A tyrosine on an exposed β-strand marks the binding site on the target, an Enterococcus phage protein or possibly one domain of it. An 83-residue minibinder pairs with the backbone of this tyrosine and rests a helix against its ring. All structures and binding outcomes described here come from computation, and none from measurement.

Target sequence: MKYVWLFEKTPNDDMGLPDIYSSKKKAMHSFKDDYEFARARGMDVEIIYGTFGVAASWTENDEQQVSLRVERVKVL

Starting binder: KIKLEFDENHNMAFVAIPADEDSEEFNRKARKARRAARKKGMTLVIILADDKDFEPTEEDIRKVYGDFYGEGPDEFFFVEDDQ

Initially, Leu44, Ile46 and Leu48 in the binder's third strand form backbone hydrogen bonds with target Ile47 and that tyrosine, Tyr49. The binder's first helix faces target Asp44 and Glu46, while its second reaches across Tyr49 to a helical surface. Each mutant is compared with its parent, the best design up to that point.

## R34T+L44F

Predicted binding is far weaker with R34T+L44F. In the parent, binder Arg34 in the first helix forms a salt bridge with target Glu46, and Leu44 in the pairing strand lies against the same glutamate. The mutant has no reliable docked position, and either replacement could be responsible.

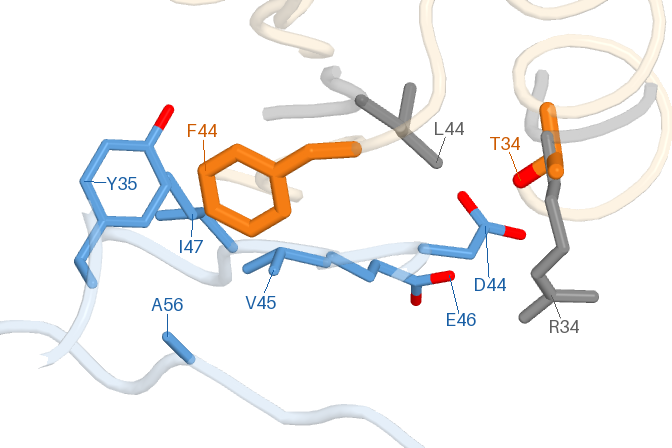
R34T+L44F overlaid on the parent's pose near target Asp44, Glu46 and Ile47, with old side chains gray, new ones orange and target residues blue. Here and below, any dashes link polar atoms that lie close in one sampled model; the text goes by what most predictions agree on, which may be fewer bonds.

## L48I+F68W

The pair L48I+F68W is predicted to diminish binding. At binder strand position 48, isoleucine keeps the backbone pairing but trades packing against target Gly50 and Phe52 for Tyr49. In the second helix, Trp68 still meets target Met28, Phe31, Tyr35 and Ile47, but loses Tyr49, Val54 and a hydrogen bond to Lys32. Both positions remain hydrophobic, which suggests a problem of shape at one or both.

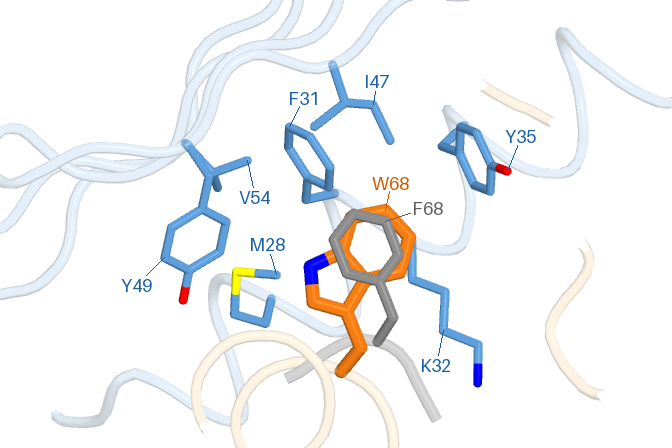
F68W among target Met28, Phe31, Tyr35, Ile47 and Tyr49.

## F68L

With F68L the modelled interface improves, and this mutant becomes the parent. Leucine touches only target Phe31 and Tyr35, and binder Lys63 leaves target Tyr49. However, new hydrogen bonds join binder His10 to target Arg39 and binder Tyr69 to target Tyr35. A smaller hydrophobic side chain may let the surrounding binder settle more favorably.

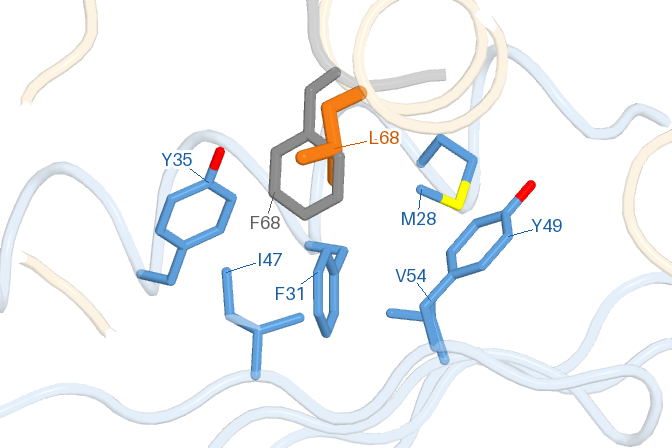
F68L beside target Met28, Phe31, Tyr35 and Tyr49.

## L44K+D67V

Computed binding goes down sharply for L44K+D67V, which cannot be placed on the target with confidence. One replacement puts a charge where binder Leu44 packed against target Glu46. The other removes the second-helix carboxylate that formed a salt bridge with target Lys24 and a hydrogen bond with Tyr49. Their effects cannot be separated here.

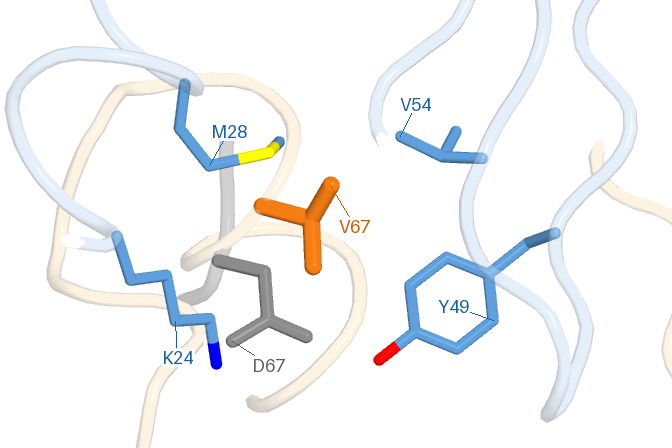
D67V superimposed on the parent's pose, with target Lys24, Met28 and Tyr49.

## E80S

E80S leaves predicted binding about the same, so the parent is kept. Neither glutamate nor serine makes a lasting target contact from this position in the binder's third helix.

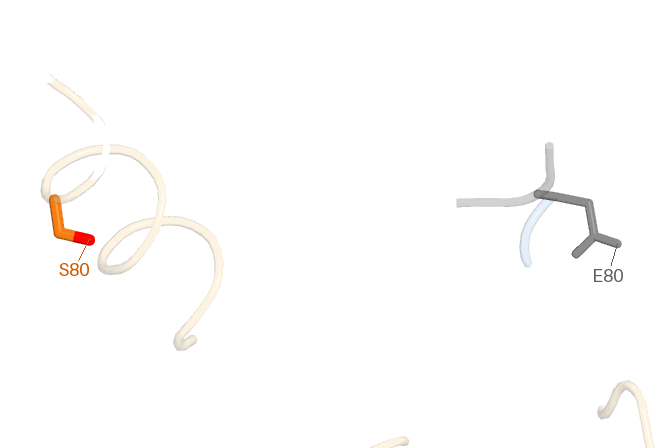
E80S with the parent overlaid on the new pose and no target residue near enough to draw.

## R34I+V79M

Combining R34I+V79M is expected to reduce affinity greatly, and no dependable complex emerges. Isoleucine cannot reproduce the salt bridge from binder Arg34 to target Glu46. Since Val79 in the binder's third helix had no stable target contact, R34I is the likelier cause, although it is not isolated.

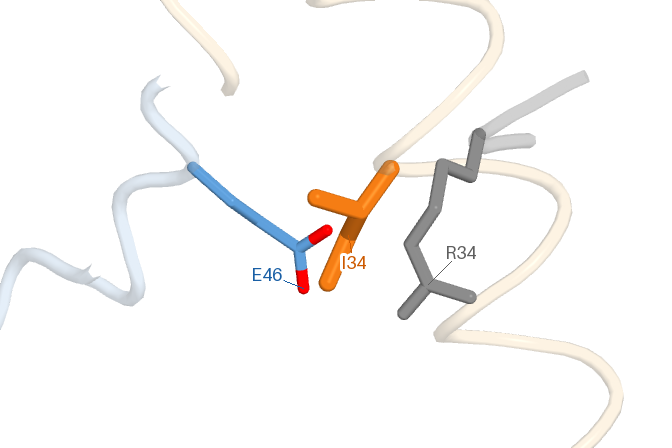
R34I laid onto the parent's pose opposite target Glu46.

## D67P

The modelled interface deteriorates with D67P. Proline only grazes target Met28, giving up the aspartate's bonds to Lys24 and Tyr49, and binder His10 and Thr43 lose their hydrogen bonds to target Arg39. The missing carboxylate probably matters, though proline, which lacks an amide hydrogen, may also distort the second helix.

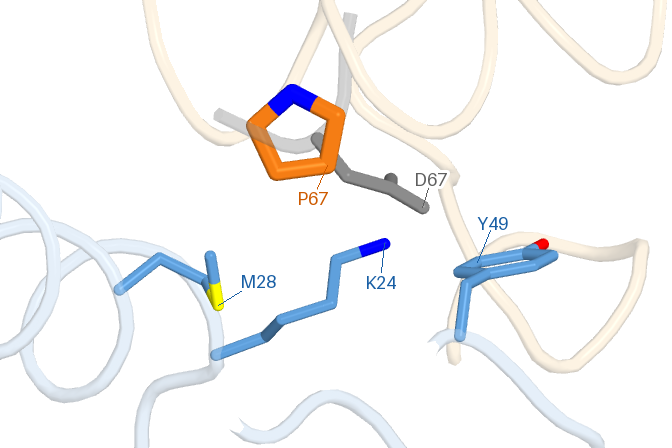
D67P near target Lys24, Met28 and Tyr49.

## E71Y

Computed binding holds roughly steady with E71Y, which is not carried forward. This binder loop position has no persistent target partner, whether it is acidic or aromatic.

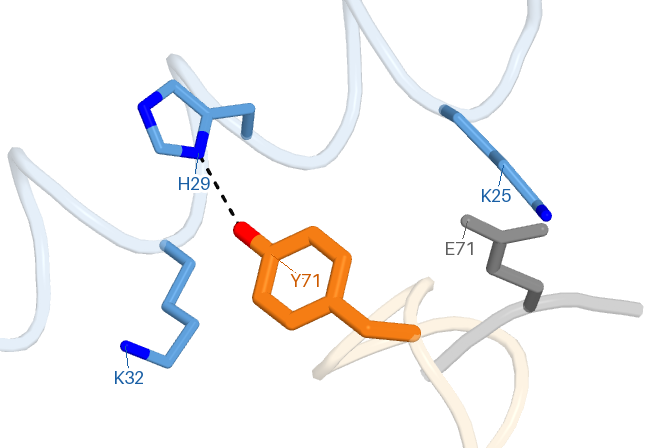
E71Y with target Lys25, His29 and Lys32.

## D74T

For D74T, expected affinity is essentially unchanged, and the parent stays. Both aspartate and threonine sit in a binder loop without consistently engaging the target.

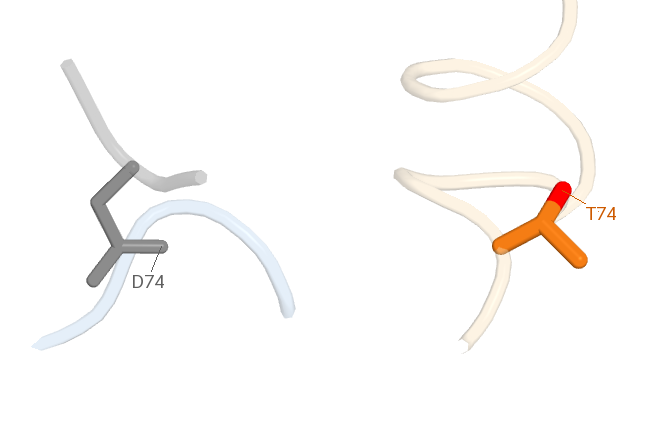
D74T with the parent laid onto the new pose and no target residue within drawing distance.

## L44R

L44R alone is predicted to diminish binding severely, leaving no well-defined binding mode. Arginine might seem a good partner for target Glu46, but the parent's leucine packs against that residue while its backbone pairs with target Ile47. A compact, nonpolar side chain plausibly supports this pairing better than a long, charged one.

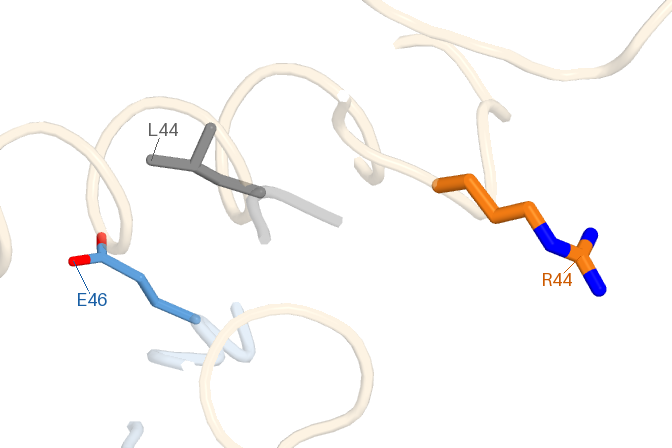
L44R overlaid on the parent's pose beside target Glu46.

## R34Y

Predicted binding is much weaker after R34Y, and the binder's placement becomes uncertain. Tyrosine is large and can donate a hydrogen bond, yet it lacks the positive charge that binder Arg34 offered target Glu46.

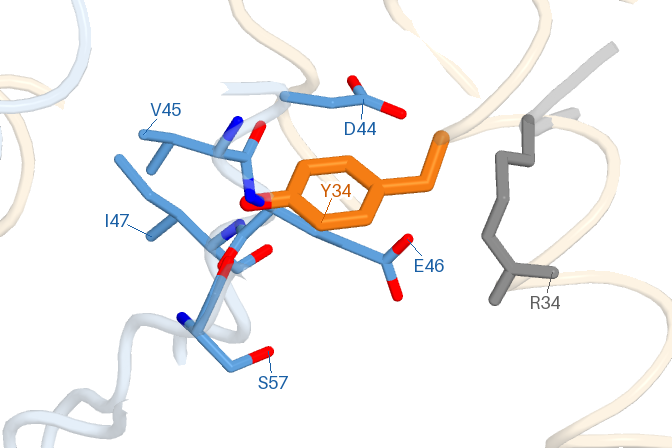
R34Y on the parent's pose, near target Asp44, Glu46 and Ser57.

## R34N+V45F

With R34N+V45F the modelled interface deteriorates drastically, and no convincing arrangement is found. The binder loses the arginine that paired with target Glu46, while a bulky ring replaces the strand valine that rested on target Ile47. Lost charge, crowding or both could contribute.

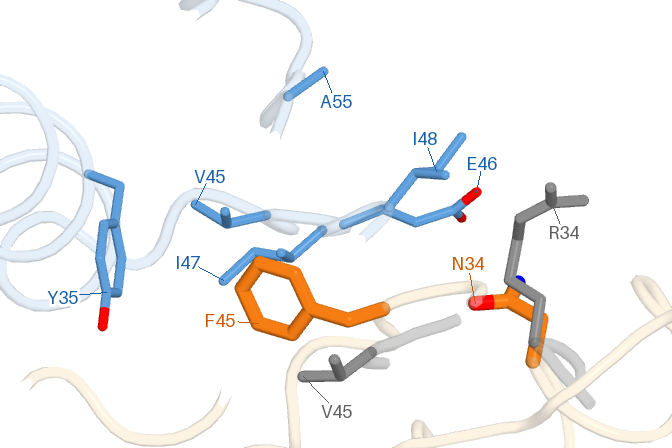
R34N+V45F superimposed on the parent's pose, with target Tyr35, Glu46 and Ile47.

## R34N

By itself, R34N also makes computed binding go down steeply, again without a reliable docked position. It therefore suffices to explain the preceding result, leaving the effect of V45F unknown. Small polar and large aromatic substitutes fare alike, which points to the salt bridge with target Glu46 as the feature that counts.

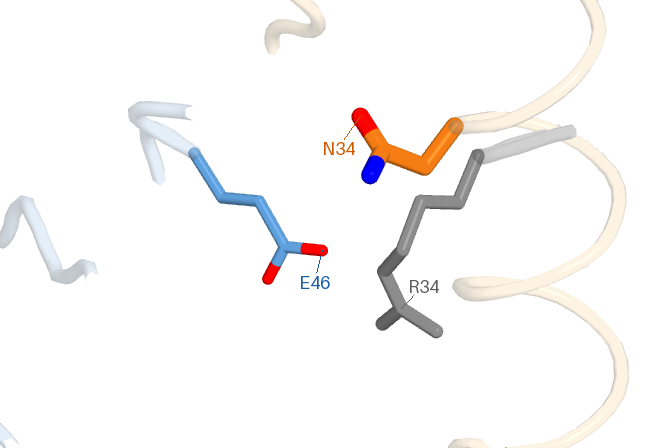
R34N opposite target Glu46.

## R38P+F78I

R38P+F78I is expected to reduce affinity. Proline removes the salt bridge from binder Arg38 to target Asp44 and may disturb the first helix, whereas binder position 78 has no regular contact before or after. The binder shifts, bringing its Phe26 onto target Ile48 and adding backbone hydrogen bonds to target Asp44 and Val45, apparently without making up the loss.

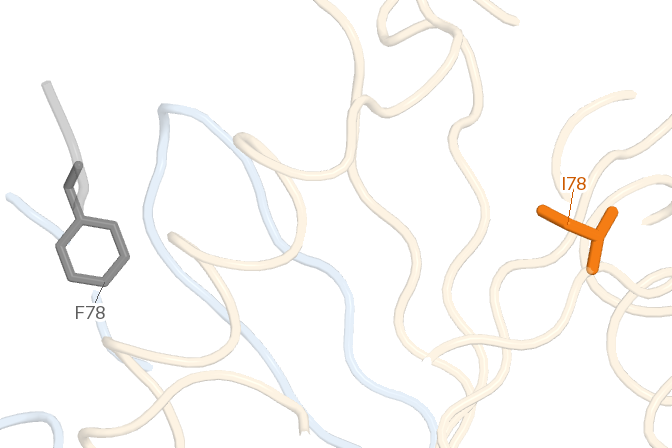
F78I with the parent overlaid on the new pose and no target residue close enough to show.

## Y69T

Y69T is predicted to boost binding and joins F68L in the parent. In the second helix, threonine keeps the contact with target Lys32 but gives up the tyrosine's hydrogen bonds to Tyr35 and Glu36. Binder Leu68 now packs against target Ile47 instead of Phe31 and Tyr35, and backbone hydrogen bonds link it to Tyr35 and binder Asn11 to target Arg39. The benefit may come from this reseating around a smaller side chain.

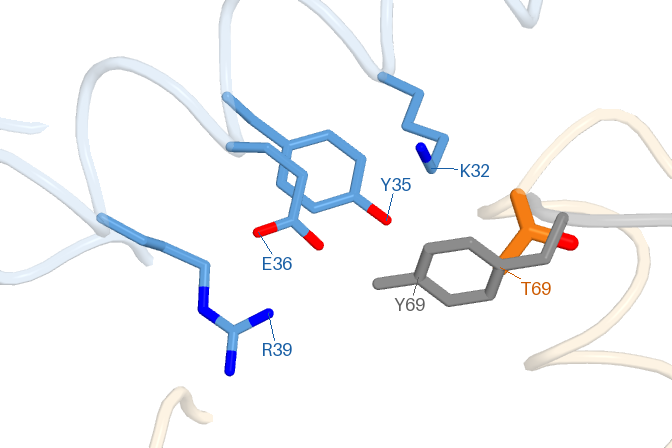
Y69T beside target Lys32, Tyr35, Glu36 and Arg39.

## K63R+D82F

Predicted binding is stronger with K63R+D82F, and both replacements are kept. Neither position 63 in the binder's second helix nor position 82 in its third holds a steady target contact, before or after. The contacts thus leave the gain unexplained, and neither replacement can be credited alone.

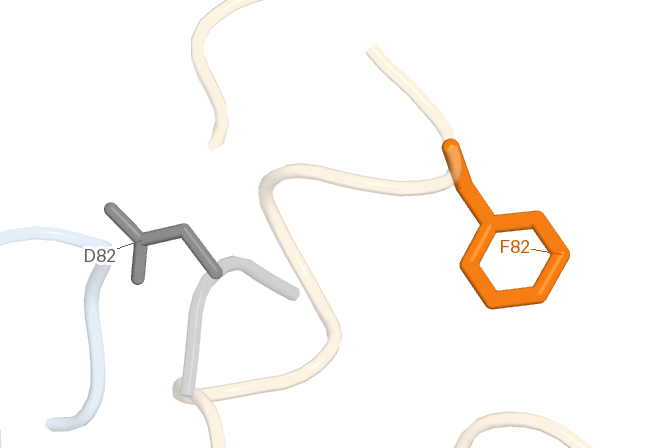
D82F with the parent laid onto the new pose and no target residue near enough to appear.

## The final design and what the target favors

The best design carries K63R+F68L+Y69T+D82F. Its interface is modelled with confidence, and its predicted binding is far stronger than that of the starting binder.

Final binder: KIKLEFDENHNMAFVAIPADEDSEEFNRKARKARRAARKKGMTLVIILADDKDFEPTEEDIRRVYGDLTGEGPDEFFFVEDFQ

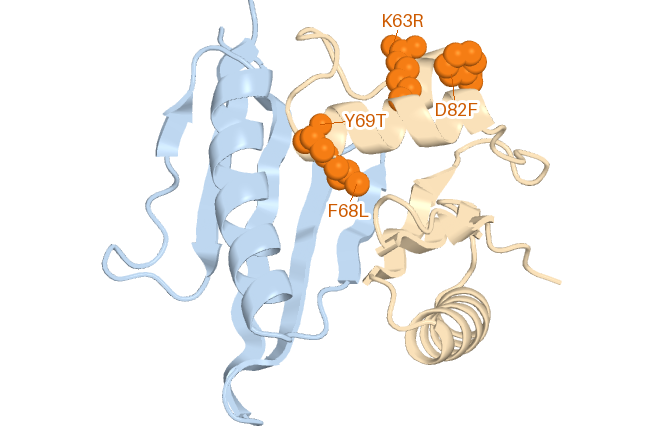
The whole final complex, with the target pale blue, the binder pale orange and the side chains of K63R+F68L+Y69T+D82F as orange spheres.

In this complex the binder's C-terminal region also engages the target. Binder Phe77 lies against target Trp5, Lys24, Met28, Gly53 and Val54, binder Phe78 and Val79 meet target Tyr49, and binder Glu80 pairs with target Arg72. The earlier tolerance of E80S may therefore no longer hold.

The predictions favor a binder that pairs with the target's strand at Ile47 and Tyr49, using nonpolar side chains at binder Leu44, Val45, Ile46 and Leu48. Complementary charges flank this strand: above all binder Arg34 for target Glu46 and, on less direct evidence, binder Asp67 for target Lys24 and binder Arg38 for target Asp44. Against the target's helical surface, leucine and threonine at binder positions 68 and 69 are preferred to the original aromatics. The models argue against a neutral residue at binder position 34, a positive charge at 44, and proline at the helical positions that supply salt bridges.